# Substitutions in a minibinder against a Vibrio ParB/Srx family protein

The target was a ParB/Srx family N-terminal domain-containing protein from Vibrio, possibly represented here by a single domain. Its site spanned strands, loops and helices, with many acidic side chains among aromatic and aliphatic ones.

Target sequence: MQNHLIITDQERSDDVEIISVDKLREFYNPFSAWFELMGSPITKEEVFACIEAGEAELVFTELFTQADKFTEEQANKARKNHIKKIAYFVVNGFRDPIDVECLDSDDFRINDGNHRLCAAIILGYTHIKAYLGGFLDCAYEAELLTES

Starting 94-residue minibinder: RWYRYNKGGQSGLTMEEAKLSHDLTQSFLKTDMAGKRGVPVEEVLEEFRAFLAEKAPDASDEVREAMLDNFRVLIERRAAANGTDKIDPDLDFL

The predicted pose of the binder on its target:
Amino acid sequence: MQNHLIITDQERSDDVEIISVDKLREFYNPFSAWFELMGSPITKEEVFACIEAGEAELVFTELFTQADKFTEEQANKARKNHIKKIAYFVVNGFRDPIDVECLDSDDFRINDGNHRLCAAIILGYTHIKAYLGGFLDCAYEAELLTES
Amino acid sequence: RWYRYNKGGQSGLTMEEAKLSHDLTQSFLKTDMAGKRGVPVEEVLEEFRAFLAEKAPDASDEVREAMLDNFRVLIERRAAANGTDKIDPDLDFL
């Protein structure tokens, strides 16, 4: 199992941070990112089954607001598409940083990259590239960042 | 307490305003991005400006501009990562 990010010092820009996956998970579960639509988290077993079936695919993933109008059939299709996208990143990798908003010492939210974060967790990454918005002192307090 | 907005260096948002900015950004992204396939990023930014005027009418002009700037950085980075200046909802929003 590989325990490191692909990123080297030569690839890091001033805007991109390398943050701890395990520490981010203490505050945020990306497998639950679409809970309002699906009623339950996506499981690693569902992602593995998708990969085994050869169905990993970078596809449009439906989202909904609090005023959601999705039928059960539409919600099930959306769940499958989210699983396919996570599976796609597990199989093919990814390089784009996720986008994290640091809103409080215990409040970290994903603006973009929930599927990539799910894939990083499945792949056993210890760290991930991220753009950090908001209050960086919160990220240091939560140990998402450490002095290097 | 120091503050960094990696989205273009904007300052001045309080914690409550930053939370509102995040919530409004997510609400906007969740409602109609499939319908914006192929739309230039600048047009989507103007739609978001109007959305902010509707959803955050009590915020100052300066606060709404900061929220708009945060959104601009987010979608421009995503579009650039996809090699385009247009919205492609298939590739990766959320």

All structures, and all gains or losses in binding, were computed rather than measured. Each candidate carried substitutions in the binder and was compared with the parent sequence, the best design up to that point.

## Arg4Val/Lys30Gln

Arg4Val/Lys30Gln was predicted to stabilize the complex and became the parent sequence. In the binder's first strand, Val4 gave up arginine's salt bridges to target Asp15 and Glu17 and only grazed Gly134. In helix 1, Gln30 added target Phe64 to its packing on Leu63 and Thr65. An uncharged side chain may have suited that largely nonpolar loop, although neither substitution was tested alone.

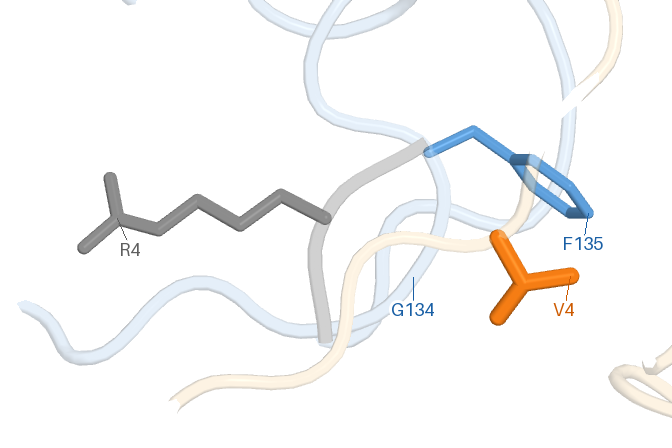
Arg4Val near target Gly134 and Phe135, with the old side chain in gray, the new one in orange and target residues in blue. Only one of the repeated predictions is pictured each time, with dashes for its possible hydrogen bonds; some don't hold up in repeat predictions, and the text doesn't count them.

## Gln26Met/Asn70Arg

Predicted affinity increased with Gln26Met/Asn70Arg, and both substitutions were carried forward. In helix 1, Met26 packed against target Asn111, which glutamine had only brushed. In helix 3, Asn70 had lacked a steady contact, whereas Arg70 formed salt bridges with target Asp99 and Glu101. A long, positive side chain plausibly complemented this acidic strand.

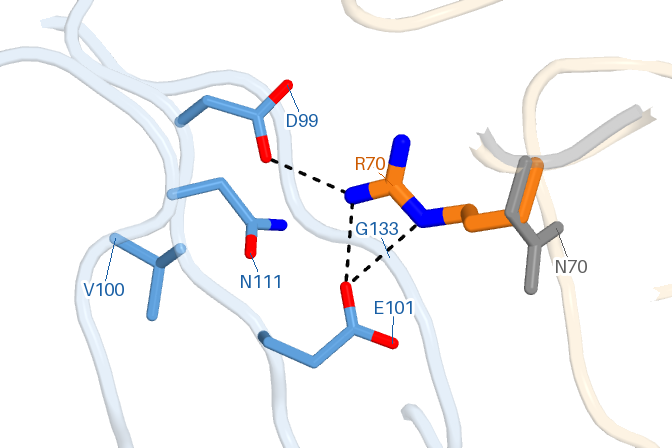
Asn70Arg beside target Asp99, Val100, Glu101, Asn111 and Gly133.

## Tyr5His/Lys7Arg

Tyr5His/Lys7Arg was predicted to destabilize the complex and was discarded. Strand residue 5 lost its faint contact with target Leu132, while loop residue 7 stayed marginally in touch with target Asp15. These small differences did not explain the result, especially as salt bridges appeared elsewhere.

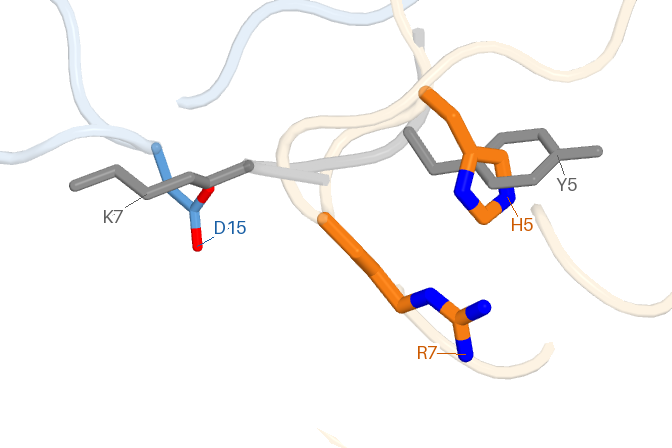
Tyr5His and Lys7Arg, with target Asp15.

## Thr14Lys/Leu74Gln

With Thr14Lys/Leu74Gln, predicted affinity decreased, so the parent sequence stood. Loop residue 14 only skimmed target Phe135 in either form. Leu74, in helix 3, had packed on target Asp99 and Asn111. Glutamine kept the Asn111 contact and hydrogen-bonded to its backbone but left Asp99, suggesting that the polar bond did not repay the lost packing.

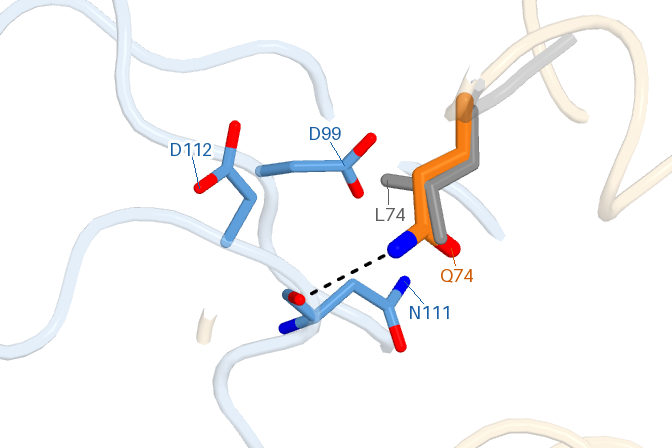
Leu74Gln among target Asp99, Asn111 and Asp112.

## Tyr3Leu/Leu74Arg

Tyr3Leu/Leu74Arg was predicted to destabilize the complex greatly and was rejected. Tyr3, in the first strand, had hydrogen-bonded to target Glu101 and packed on Glu101, Gly134 and Phe135. Leucine, having no hydroxyl, lost Glu101, though it reached Leu136. Arg74 behaved like the earlier glutamine, bonding to the backbone of target Asn111 and leaving Asp99.

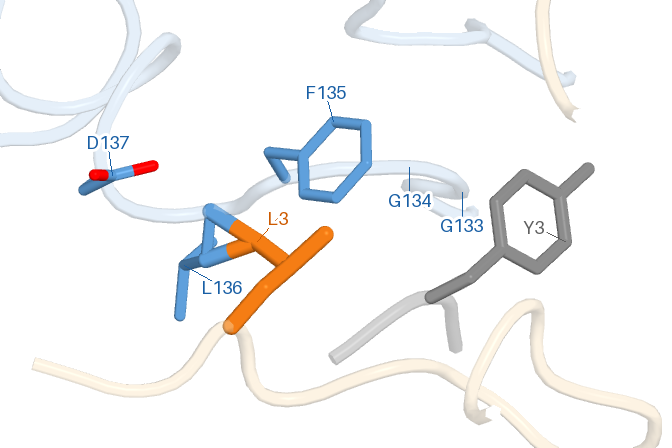
Tyr3Leu against the target segment from Gly133 to Asp137.

## Arg77Glu/Arg78Gln

Predicted affinity fell sharply for Arg77Glu/Arg78Gln, which was not kept. In helix 3, Arg77 had packed on target Tyr131, and Arg78 had formed salt bridges with target Asp96 and Asp112. Glu77 instead brought negative charge near target Asp99, Gln78 had no steady partner, and the binder shifted. This acidic surface appeared to need positive charge opposite it.

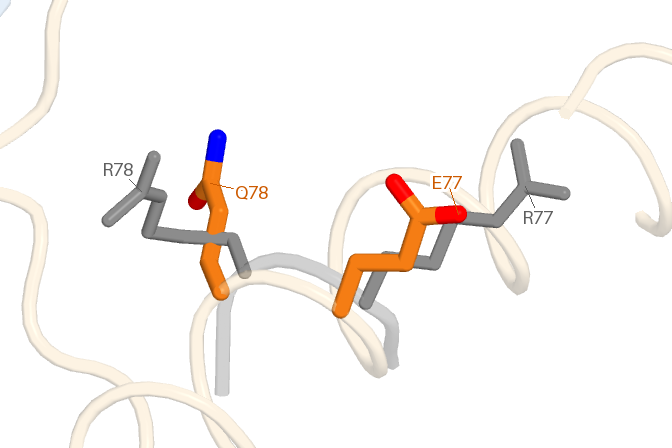
Arg77Glu and Arg78Gln, with no target residue close enough to be drawn.

## Lys19Glu/Leu91Lys

Lys19Glu/Leu91Lys left predicted affinity essentially unchanged and was not adopted. Residue 19, in helix 1, still packed on target Leu103 and exchanged its salt bridge with Asp104 for one with Arg109, though it now lay near Asp107. Having both charges nearby may have made the reversal tolerable. In helix 4, Lys91 retained only traces of leucine's contacts with target Leu58 and Lys85.

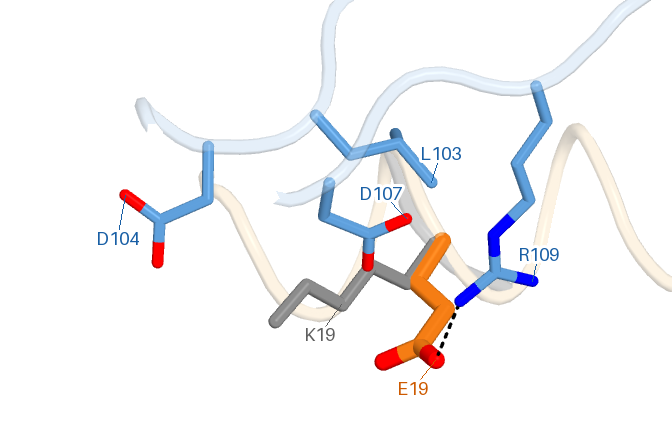
Lys19Glu with target Leu103, Asp104, Asp107 and Arg109.

## Tyr3Leu/Leu74Asp

A large decrease in predicted affinity followed Tyr3Leu/Leu74Asp, and the parent sequence remained. Leu3 kept only a faint contact with target Gly134, and Asp74 replaced leucine's packing with a negative charge near target Asp99 and Glu101. The binder shifted, and its Val4 lost a backbone hydrogen bond to target Gly134. Charge repulsion probably compounded the loss of tyrosine.

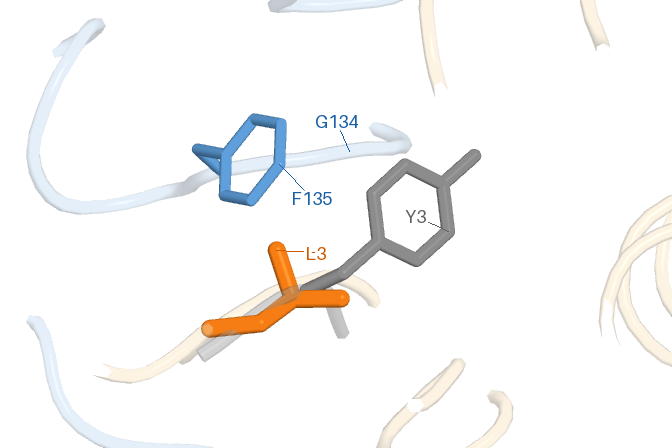
Tyr3Leu near target Gly134 and Phe135.

## Asp23Gln/Arg70Lys

Asp23Gln/Arg70Lys lowered predicted affinity and was set aside. Neutral Gln23, in helix 1, could not maintain aspartate's salt bridge to target Arg109. Lys70 still paired with target Glu101 but no longer with Asp99, perhaps because its compact amino group spanned less than arginine's guanidinium. Either loss could have contributed.

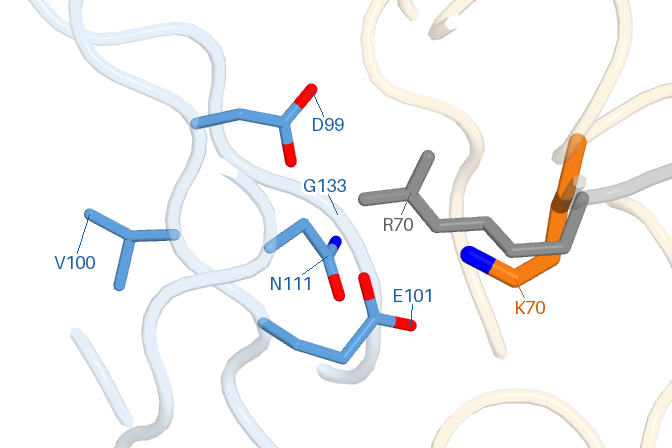
Arg70Lys beside target Asp99, Val100, Glu101, Asn111 and Gly133.

## Asp23Glu/Val44Ala

Asp23Glu/Val44Ala was predicted to stabilize the complex, making this candidate the parent sequence. Glu23 preserved the salt bridge to target Arg109 with a longer side chain, while residue 44, in helix 2, had no steady target contact in either form. Elsewhere, binder Lys7 and Arg77 engaged target Asp15, and binder Arg37 packed on target Phe60 as Ala34 and Pro89 left it. The gain may have come from these adjustments, since the substituted positions acquired no new partners.

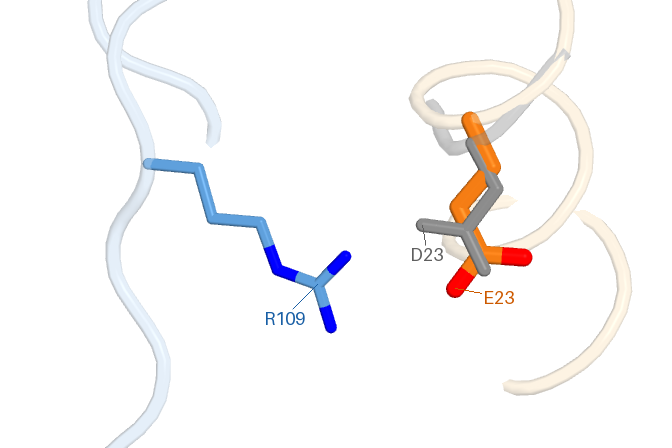
Asp23Glu opposite target Arg109.

## Tyr3Ala/Phe93Leu

For Tyr3Ala/Phe93Leu, predicted affinity decreased, and the candidate was dropped. Ala3 still touched target Phe135 but lost Glu101 and Gly134. In helix 4, Leu93 packed on target Asp112 as phenylalanine had. Removal of the tyrosine ring and hydroxyl therefore seemed the likelier cause.

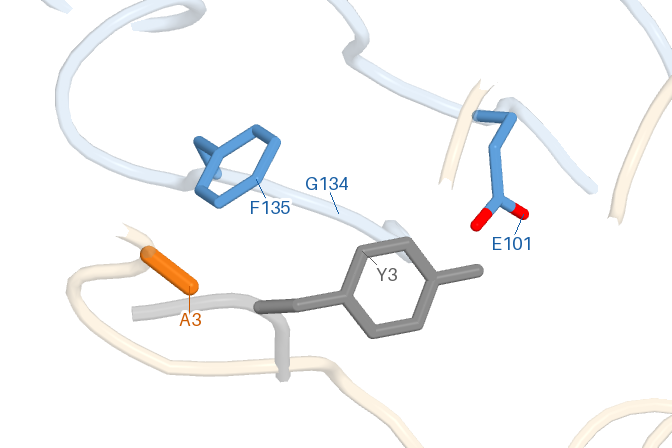
Tyr3Ala with target Glu101, Gly134 and Phe135.

## Lys19Ile/Ala80Thr

Lys19Ile/Ala80Thr had no appreciable effect on predicted affinity, and the parent sequence was retained. Ile19 kept the packing on target Leu103 but gave up salt bridges to Asp104 and Asp107, again suggesting that positive charge was dispensable there. Residue 80, in helix 3, made no lasting target contact before or after.

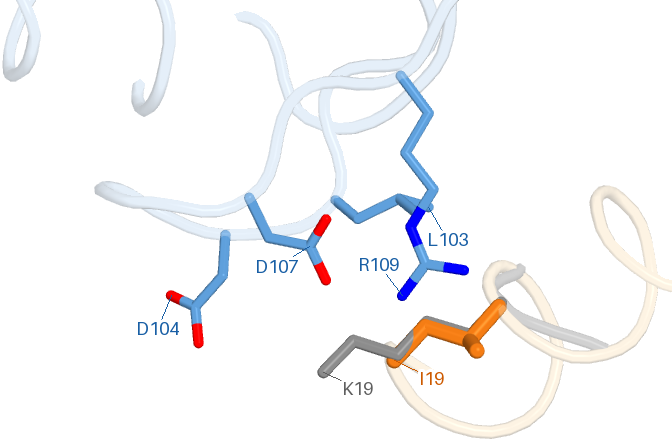
Lys19Ile with target Leu103, Asp104, Asp107 and Arg109.

## His22Tyr/Asp90Asn

Predicted affinity held steady with His22Tyr/Asp90Asn, which was not carried forward. In helix 1, His22 had packed on target Leu103 and Arg109 and hydrogen-bonded to Asn111. Tyrosine packed on Glu101, Arg109 and Asn111 and bonded to the Ile110 backbone. In helix 4, Asn90, similar in shape to aspartate, kept the packing on target Phe60 and hydrogen bonding to Thr61 and Lys85, though not to Glu62.

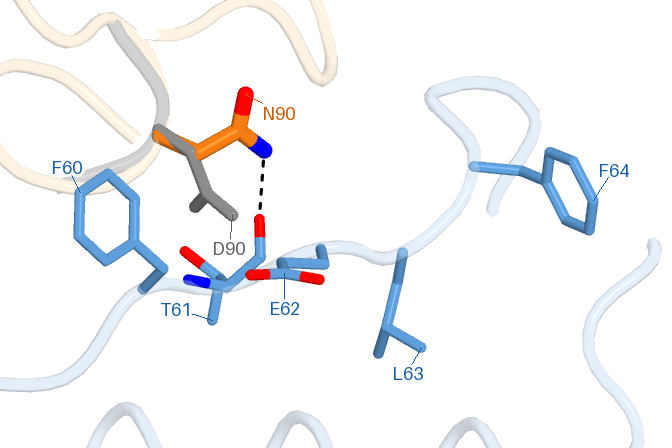
Asp90Asn along the target loop from Phe60 to Phe64.

## Ala34Lys/Arg77Tyr

Ala34Lys/Arg77Tyr was predicted to destabilize the complex severely and was rejected. Loop residue 34 remained peripheral, grazing target Glu62 instead of Phe64. Tyr77 still packed on target Tyr131, but offered only packing and a hydrogen bond to Asp15 in place of arginine's salt bridges to Asp15 and Asp99. The lost charge probably mattered, and binder Asp90 also lost hydrogen bonds to target Thr61.

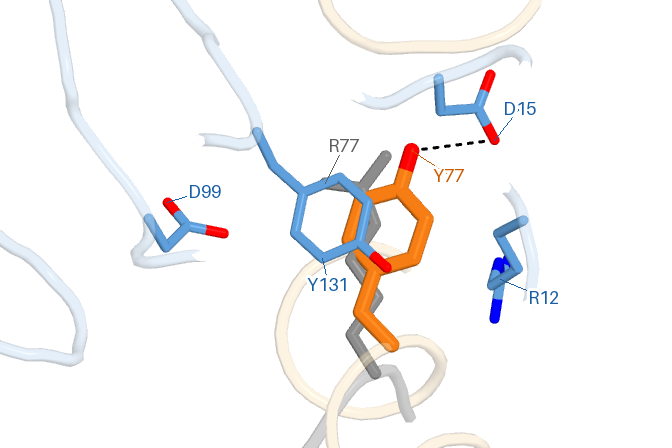
Arg77Tyr among target Arg12, Asp15, Asp99 and Tyr131.

## His22Asp/Asp90Thr

His22Asp/Asp90Thr caused a steep decrease in predicted affinity and was discarded. Asp22 gained a salt bridge to target Arg109, but lost the hydrogen bond to Asn111 and sat near negatively charged Glu101. Thr90 kept only the packing on target Phe60. Its short, branched side chain may have been unable to support the hydrogen bonds that aspartate and asparagine made.

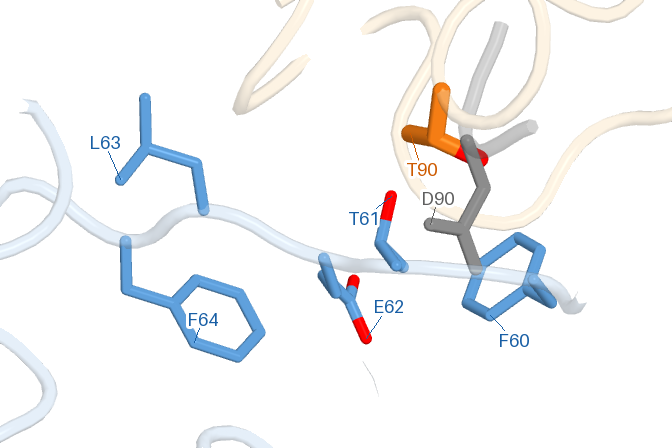
Asp90Thr along the target loop from Phe60 to Phe64.

## Arg70Asn/Leu91Gln

The complex was predicted to be less stable with Arg70Asn/Leu91Gln, so the parent sequence stayed. Reverting to Asn70 removed the salt bridges to target Asp99 and Glu101. Gln91 kept its contacts with target Phe60 and Lys85 but lost Leu58 and Val59. Because lysine at position 91 had been tolerated in an earlier candidate, losing Arg70 was the more plausible cause.

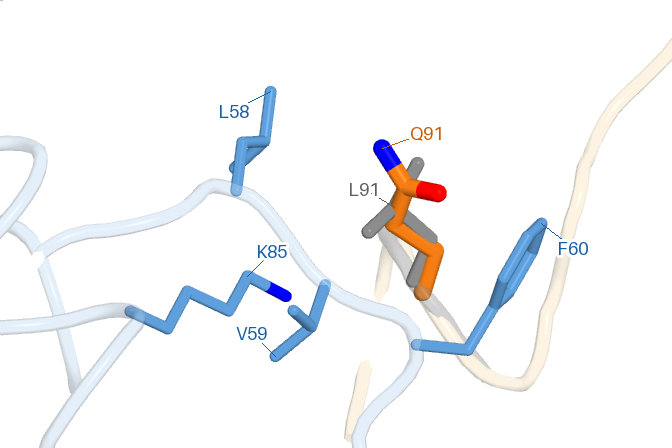
Leu91Gln near target Leu58, Val59, Phe60 and Lys85.

## Arg37Glu/Arg77Lys

Arg37Glu/Arg77Lys decreased predicted affinity and was not retained. Loop residue 37 packed on target Phe60 with either charge. Lys77 kept target Asp15 and Tyr131 but lost the salt bridge to Asp99, suggesting that arginine's broad charged group mattered as well as its charge.

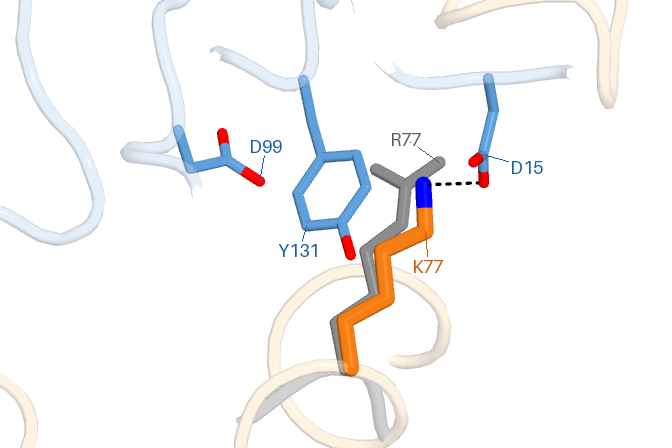
Arg77Lys with target Asp15, Asp99 and Tyr131.

## What the predictions favored

The best design carried Arg4Val/Asp23Glu/Gln26Met/Lys30Gln/Val44Ala/Asn70Arg. Its predicted affinity was far higher than that of the starting binder, and its interface was modelled with confidence.

Final sequence: RWYVYNKGGQSGLTMEEAKLSHELTMSFLQTDMAGKRGVPVEEALEEFRAFLAEKAPDASDEVREAMLDRFRVLIERRAAANGTDKIDPDLDFL

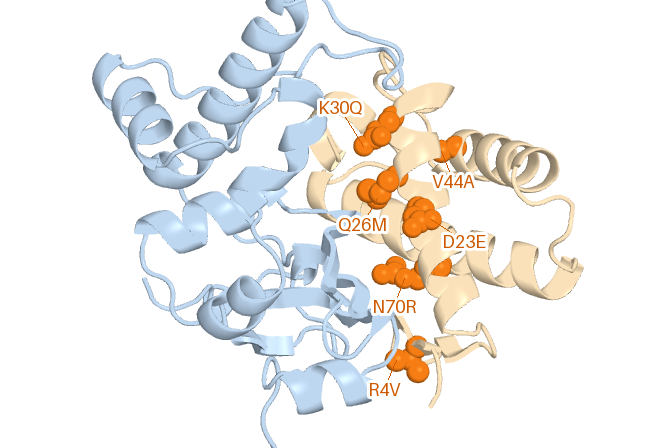
The final complex, with the target in pale blue, the binder in pale orange and side chains that differ from the start as orange spheres.

Because substitutions came in pairs, preferences at single positions remained inferences. The predictions favored arginines at binder positions 70, 77 and 78, facing the target's acidic Asp15, Asp96, Asp99, Glu101 and Asp112, with nonpolar Leu74 among them. They also favored Tyr3 reaching target Glu101 and Phe135, Met26 against target Asn111, and an acidic residue 23, best seen with glutamate, opposite target Arg109. A hydrogen-bonding ring suited position 22, and aspartate or asparagine suited position 90 at the target's Phe60 and Thr61. Position 19 accepted varied charge while packing on target Leu103.

The changes to avoid, according to the predictions, were acidic side chains at binder positions 22, 74 and 77, polar replacements for Leu74, smaller aliphatic ones for Tyr3, threonine at position 90, and replacement of the helix 3 arginines facing the acidic patch, even with lysine at 70 or 77.